Designing a minibinder for Candida replication factor A protein 3

A phenylalanine on a loop is the landmark of this site on Candida replication factor A protein 3, the target of a 74-residue minibinder. All structures and binding effects here come from building and assessing computer models, not from measurement.

Target sequence: MSKIILIPSSLPQEYPDASISTPQRLRILAQVRQYIIHESTIIIDKVPTVTSQQSTPVKVDIFSGVVPGTIVNIDALYDGDTINPVEIYEVNGANFTPDNLQLIED

Starting binder: MSAAVRRQVEKFRRVVERFVALSRVYGVRRTLRFDVPVRVYSPRDVEELRRAFGRIVAELPPGAVEGEVVVVPN

Predicted starting complex, target first:
């Protein structure tokens, strides 16, 4: 079972050895704060109700439609520099407590 | 080609090439969909983007990724 990342901005510290030759496959639970359509970029950050830890927004390059404000699960390859989405899907809002995060299934 | 279109084409190329490189290492294969938003670009720019994205995908080695260029009314 892969770890669910709650703080996207913590990835460089959690995976300092990640690289293109040794990428990390991760599941990231995040809120889409902004979709900058003309730059094919989303800005993601933590889901505030899930954790009080400090987080800063992270840019992710994306060439598919997303809905700003939604909470998403990002199945991604982290290469030490960027988050590279394999799949992004909206997460149902039924279970957003720390105790219930394990109930968010594909 | 406008400066905005050129920047998007260069970004698209970088993203696709990085995904191909990562896919060889991790063994992930999937269909990639590439949207061209119609609201933020002129019709001429949308067509230039479609052609440029299509050429980039066509230049990839066979089987590297499966991609399509879809015009999305955003």
């Amino acid at each position: 079972m892969s770890k669910i990342i709650l703080i996207p901005s913590s990835l460089p510290q959690e995976y300092p050895d990640a690289s293109i030759s040794t990428p990390q496959r991760l599941r990231i639970l995040a809120q889409v704060r902004q979709y900058i359509i003309h730059e094919s970029t989303i800005i993601i950050d933590k889901v505030p109700t899930v954790t009080s830890q400090q987080s800063t927004p992270v840019k992710v390059d994306i060439f598919s439609g997303v809905v700003p404000g939604t909470i998403v699960n990002i199945d991604a390859l982290y290469d030490g520099d960027t988050i590279n989405p394999v799949e992004i899907y909206e997460v149902n809002g039924a279970n957003f407590t720390p105790d219930n995060l394990q109930l968010i299934e594909d | 080609m406008s400066a905005a279109v050129r920047r998007q084409v260069e970004k698209f190329r970088r993203v696709v090439e990085r995904f191909v490189a990562l896919s060889r290492v991790y063994g992930v294969r999937r269909t990639l969909r590439f949207d061209v938003p119609v609201r933020v670009y002129s019709p001429r720019d949308v067509e230039e983007l479609r052609r440029a994205f299509g050429r980039i995908v066509a230049e990839l080695p066979p089987g590297a990724v499966e991609g399509e260029v879809v015009v999305v009314p955003n």

At the start, binder Lys11, Phe12, Val15, Phe34 and Phe53 surround that landmark, target Phe63. Each mutant edits the current lead, the best binder so far.

What does Phe12Leu + Leu22Pro + Tyr41Ile do to the starting binder?

Prediction: It ranks far worse, with no reliable pose. In the lead, Phe12 touches target Phe63, Leu22 rests against target Ile20, Pro23 and Leu77, and Tyr41 hydrogen-bonds to the target's His38 backbone. Proline may distort the first helix, though its effect is not isolated.

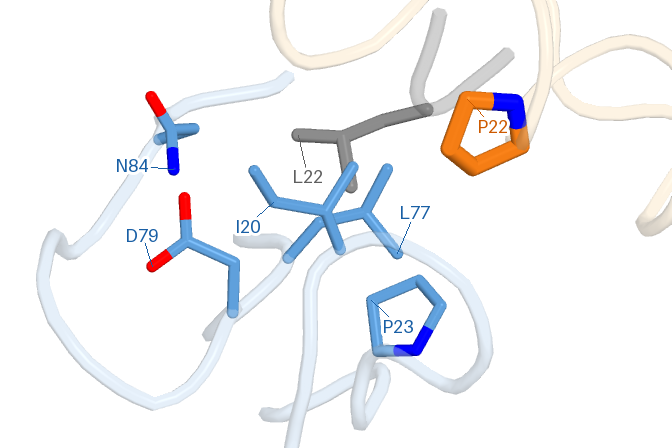
Leu22Pro near target Ile20, Pro23 and Leu77, with the old side chain gray, the new one orange and target residues blue. The close-ups each come from a single predicted structure, whose polar contacts are dashed; a bond that most other predictions lack is treated as absent in the text.

How does Gln8Val + Arg18Glu fare?

Prediction: The calculation strongly disfavors it and cannot place it reliably. Valine cannot make Gln8's hydrogen bond to target Ser40, and glutamate might repel target Asp79, the salt-bridge partner of binder Arg18.

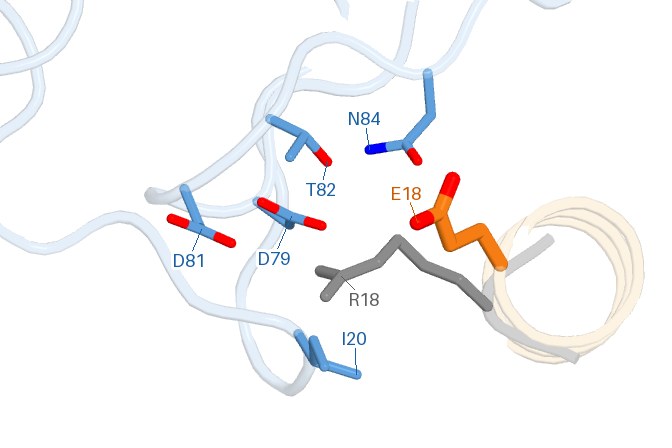
Arg18Glu, laid onto the lead's pose, near target Asp79 and Asn84.

What about Phe12Glu + Arg14Glu + Tyr41Ile?

Prediction: Predicted binding is weaker, and the pose is uncertain. A charge replaces the ring beside target Phe63, probably a poor match, and the binder's loop loses its hydrogen-bonding tyrosine. Binder Arg14 has no consistent contact to lose.

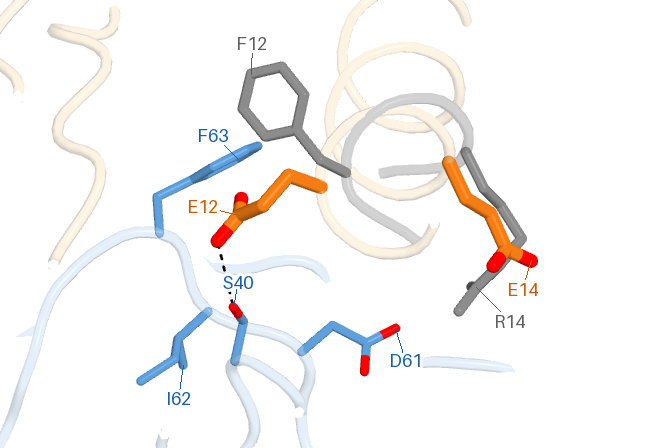
Phe12Glu + Arg14Glu with target Asp61 and Phe63.

Where does Leu22Gly + Tyr26Phe + Pro37Ala rank?

Prediction: It ranks worse, without a dependable pose. Glycine removes Leu22's packing and may loosen the helix. The binder also loses a hydroxyl from the ring lying against target Pro23, Arg25 and Leu77, and a strand proline that meets target Ile37.

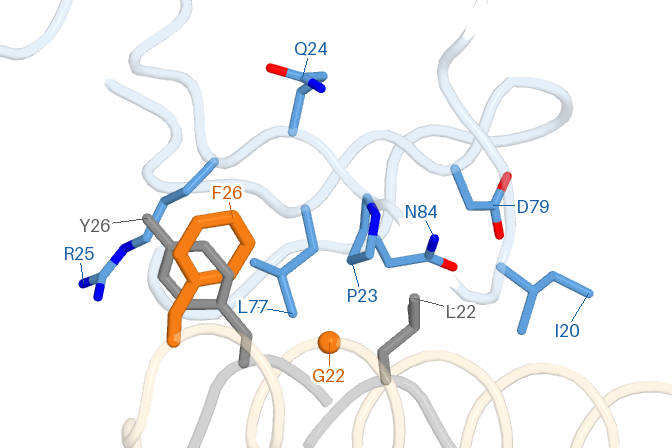
Leu22Gly + Tyr26Phe near target Pro23, Arg25 and Leu77.

What follows from Phe12Asp + Leu22Met + Phe34Ser?

Prediction: The edits are predicted to destabilize the complex greatly. No trustworthy pose emerges, but replacing helix and strand rings with small polar groups plausibly dismantles the pocket around target Phe63.

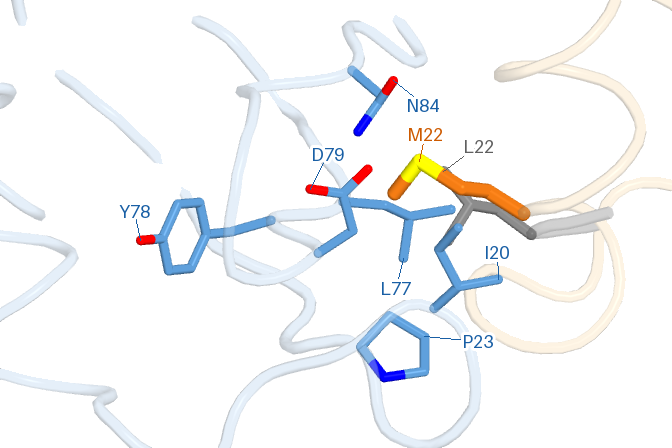
Leu22Met, superimposed on the lead's pose, near target Ile20, Pro23 and Leu77.

How does Gln8Arg + Arg18Val compare?

Prediction: It is predicted to bind worse, in no clear orientation. Arginine could still hydrogen-bond to target Ser40, whereas valine cannot pair with target Asp79, making Arg18Val the likelier cause.

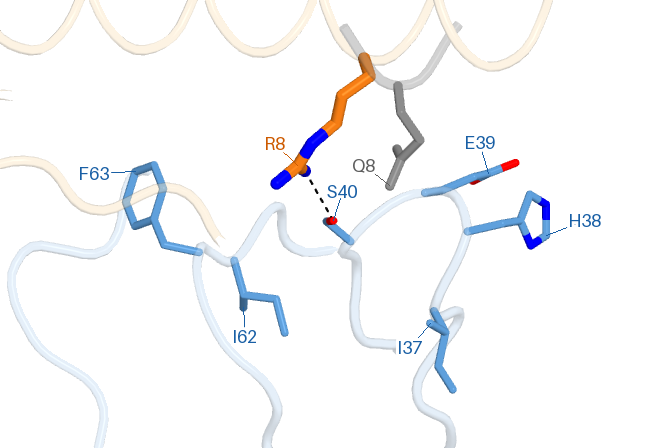
Gln8Arg near target Ile37, His38 and Ser40.

What happens with Leu22Met + Val28Asp + Asn74Val?

Prediction: The calculation disfavors it, leaving its contacts unresolved. Binder loop residue Val28 leans on target Val86, a nonpolar neighbor that probably suits aspartate poorly. The binder's terminal Asn74 only grazes target Ile37, and methionine's share is unknown.

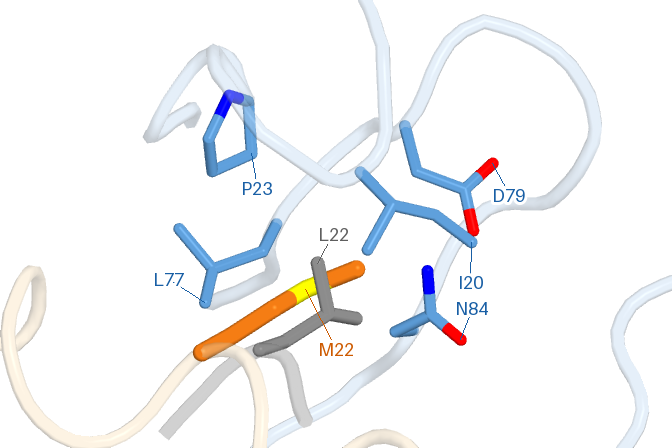
Leu22Met beside target Ile20, Pro23 and Leu77.

And Val15Ile + Arg18Leu?

Prediction: Predicted binding is much weaker, with no reliable placement. Isoleucine may crowd target Asp61 and Phe63, where Val15 fits, and leucine cannot keep the salt bridge to target Asp79.

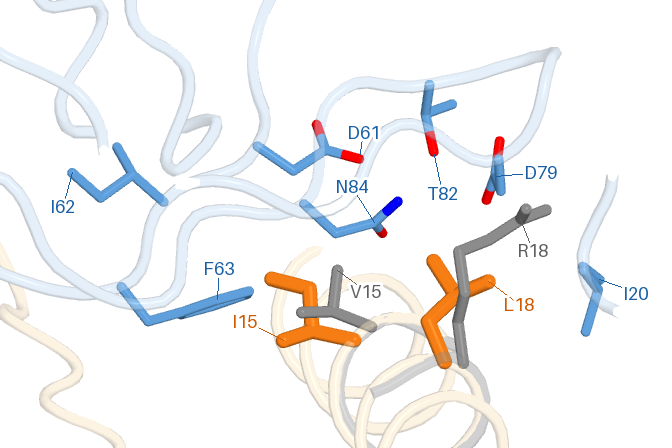
Val15Ile + Arg18Leu, laid onto the lead's pose, near target Asp61, Phe63 and Asp79.

What does Phe19Ile + Asp35Arg do?

Prediction: It ranks better and becomes the current lead. Binder position 19 shifts from target Val86 to Asn84. On the binder's strand, Arg35 keeps the backbone pairing with target Phe63 but drops aspartate's contacts with target Ser64 and Gly65. Binder Val28 moves from target Val86 to Arg25, while binder Arg30 loses a hydrogen bond and nears that same positive residue. These contacts do not readily explain the gain.

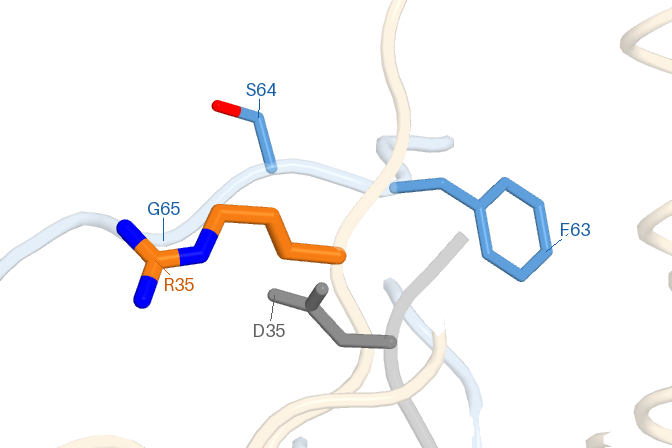
Asp35Arg beside target Phe63, Ser64 and Gly65.

How does this lead respond to Arg18Ser + Arg33Pro?

Prediction: The mutant is predicted to bind far worse, and its pose is doubtful. Serine may not reach target Asn84 as Arg18 does. Binder Arg33 only brushes target Phe63, but proline there could disturb the strand.

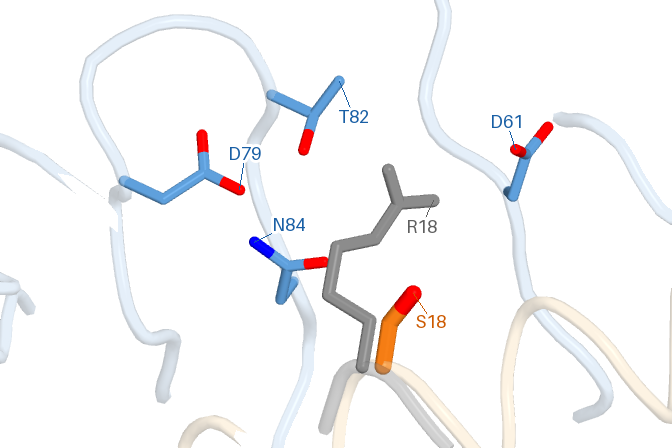
Arg18Ser near target Asp61, Asp79 and Asn84.

What comes of Val25Arg + Tyr26Ser?

Prediction: It is strongly disfavored by the calculation. The new arginine retains valine's contacts with target Ser21 and Pro23, but serine scarcely reaches target Pro23 and Leu77, suggesting that the missing ring matters. Elsewhere, a hydrogen bond to target His38 and a salt bridge to target Glu87 disappear.

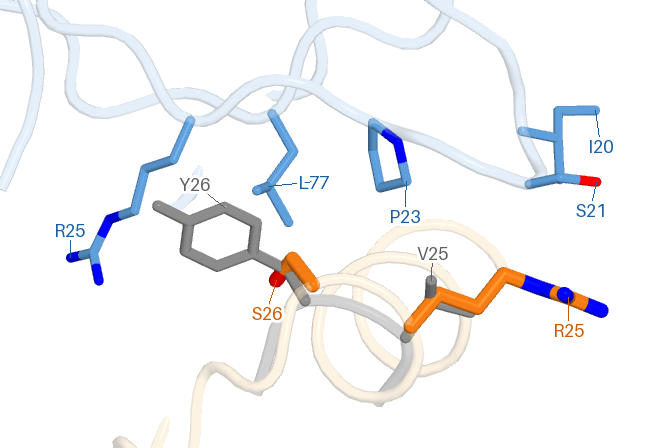
Val25Arg + Tyr26Ser near target Ser21, Pro23 and Leu77.

How does Ala4Arg + Gln8Arg + Val28Ile fare?

Prediction: The edits are predicted to stabilize the complex and are carried forward. Binder Ile28 keeps its contact with target Arg25 and adds target Leu77, so fuller packing may help. Binder Arg8 retains hydrogen bonds to target Ser40 and the Ile37 backbone, losing the one to His38. Binder Arg4 finds no lasting partner.

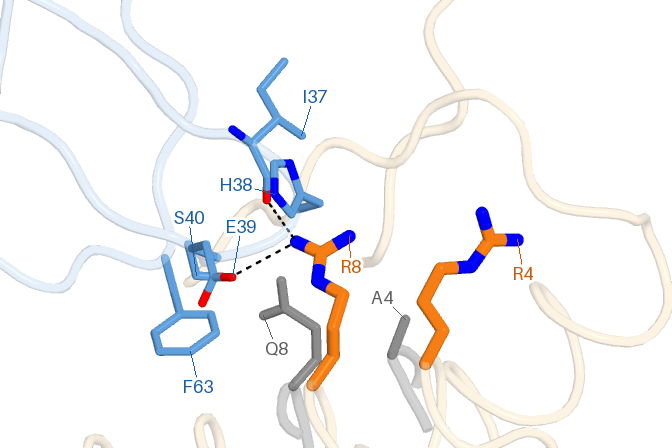
Ala4Arg + Gln8Arg with target Ile37, His38 and Ser40.

What about Arg8Lys + Val15Ala + Ile28Ala?

Prediction: It ranks far worse and cannot be placed with confidence. The alanines probably leave gaps against target Phe63 and Leu77, and lysine offers fewer hydrogen-bond donors than arginine.

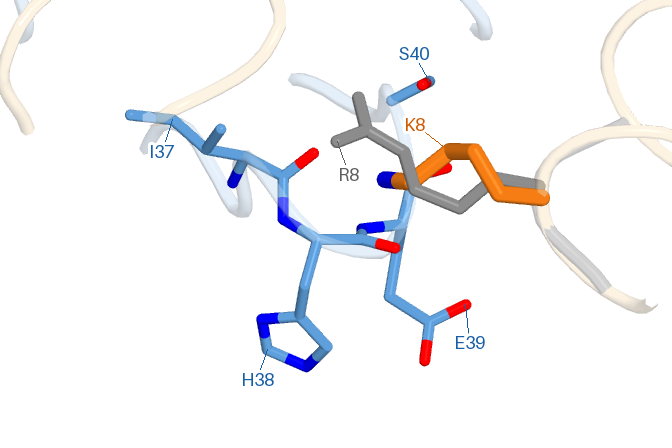
Arg8Lys, superimposed on the lead's pose, near target Ile37 and Ser40.

What happens with Arg8Phe + Arg33Ile?

Prediction: Predicted binding is much weaker. Binder Phe8 meets target Phe63 but forfeits the hydrogen bonds to target Ile37 and Ser40, apparently a poor trade. Position 33 loses its faint contacts, and binder Leu32 and Val36 leave target Val86 and Phe63, respectively.

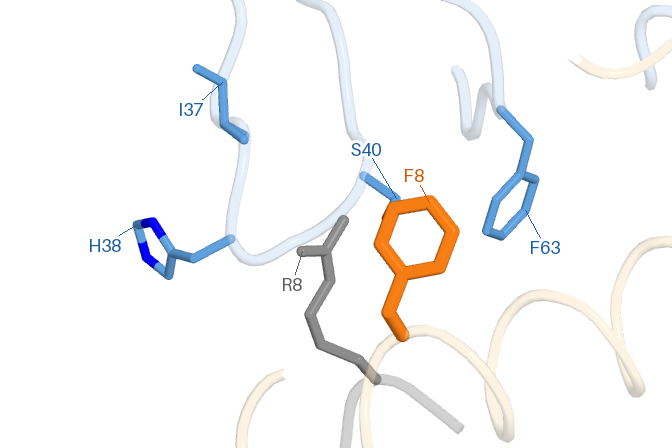
Arg8Phe near target Ile37, Ser40 and Phe63.

What if Ile19Phe + Arg35Asp restores the starting residues at those positions?

Prediction: The reversal is predicted to destabilize the complex greatly. Binder Asp35 regains target Ser64 and Gly65, but Phe19 leaves target Asn84 and only skims target Phe63. Binder Phe12, Leu22 and Ile28 also lose contacts, so disturbed packing may outweigh the recovered hydrogen bonding.

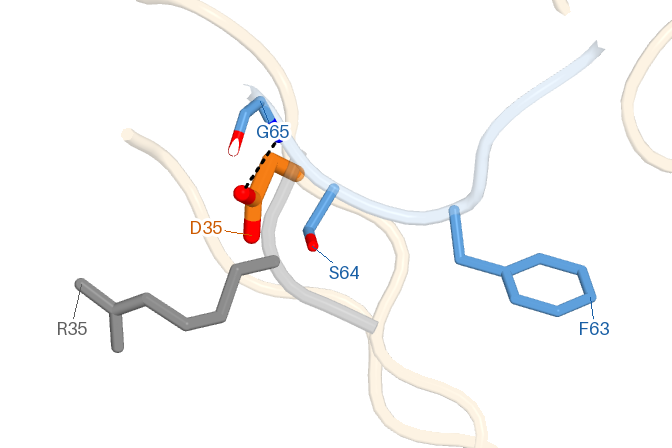
Arg35Asp beside target Phe63, Ser64 and Gly65.

Where does Lys11Tyr + Val25Leu rank?

Prediction: It ranks far worse, with no dependable pose. Binder Lys11 forms a salt bridge with target Asp61 and hydrogen-bonds to target Thr41 and the Glu39 backbone, a network tyrosine is unlikely to reproduce. Leucine's effect beside target Ser21 and Pro23 cannot be separated out.

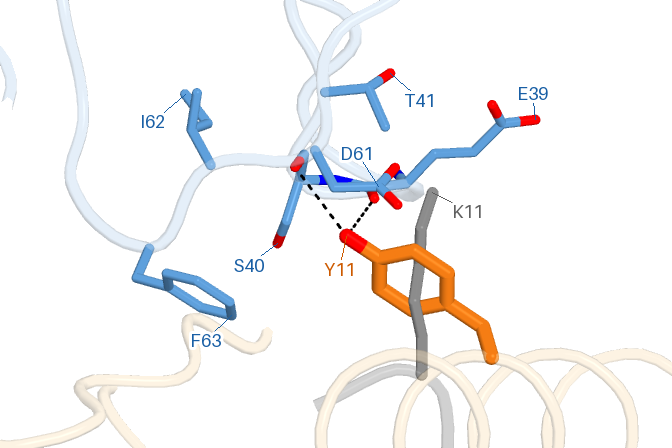
Lys11Tyr near target Glu39, Thr41 and Asp61.

What follows from Ser23Met + Val72Ile?

Prediction: The calculation favors it, making it the current lead. Binder Met23 settles against target Leu77 and Val86, which serine hardly reaches, and loop residue Ile72 gains contacts with target Pro98 and Leu101. The added nonpolar contact seems to outweigh a lost backbone hydrogen bond to target Ser64.

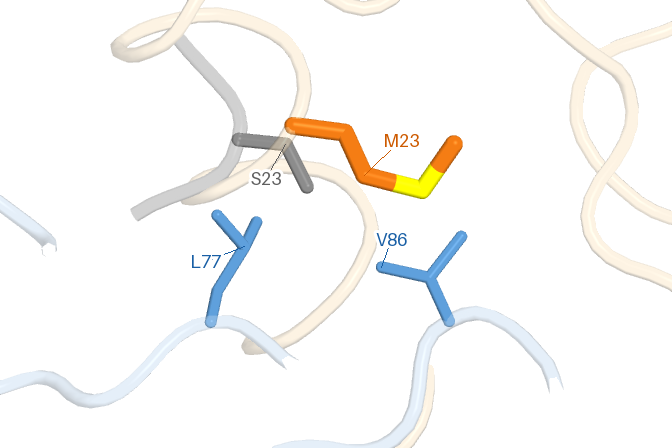
Ser23Met beside target Leu77 and Val86.

How does Lys11Thr + Val70Leu compare?

Prediction: It is predicted to bind worse. Threonine touches target Ser40 but loses lysine's polar network, while binder Leu70 meets target Phe96 as valine does. Binder Arg8 and Arg35 also lose hydrogen bonds. Lys11Thr is the likelier cause.

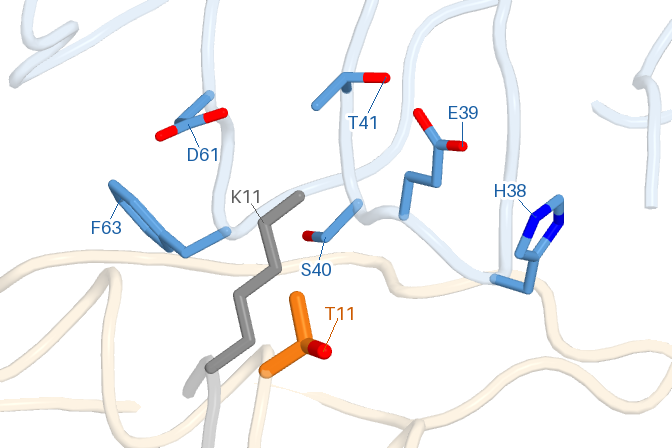
Lys11Thr near target Ser40, Thr41 and Asp61.

The best design overall carries Ala4Arg + Gln8Arg + Phe19Ile + Ser23Met + Val28Ile + Asp35Arg + Val72Ile. It ranks far better than the start and has a confidently modelled interface.

Final binder: MSARVRRRVEKFRRVVERIVALMRVYGIRRTLRFRVPVRVYSPRDVEELRRAFGRIVAELPPGAVEGEVVVIPN

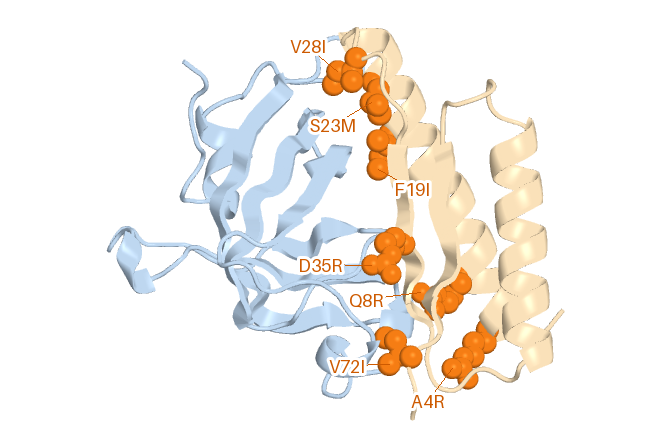
The final complex, with the target pale blue, the binder pale orange and side chains that differ from the start as orange spheres.

What does this target want from a binder? Because edits come in groups, single-position preferences are inferences. The predictions favor a nonpolar pocket around target Phe63, built from binder Phe12, Val15, Phe34 and Val36, with backbone pairing at binder position 35. They favor substantial nonpolar or aromatic side chains at binder 22, 23, 26 and 28 around target Leu77, and Ile19 together with Arg35. Binder Pro37, Val70 and Ile72 extend the packing to target Phe96, Pro98 and Leu101.

Among polar contacts, the predictions favor a hydrogen-bond donor at binder 8 for target Ser40, lysine at 11 for target Asp61, and arginine at 18 near target Asp61 and Asn84. They disfavor mutants that remove these groups, shrink the packing residues or make them acidic, or put proline at binder 22 or 33.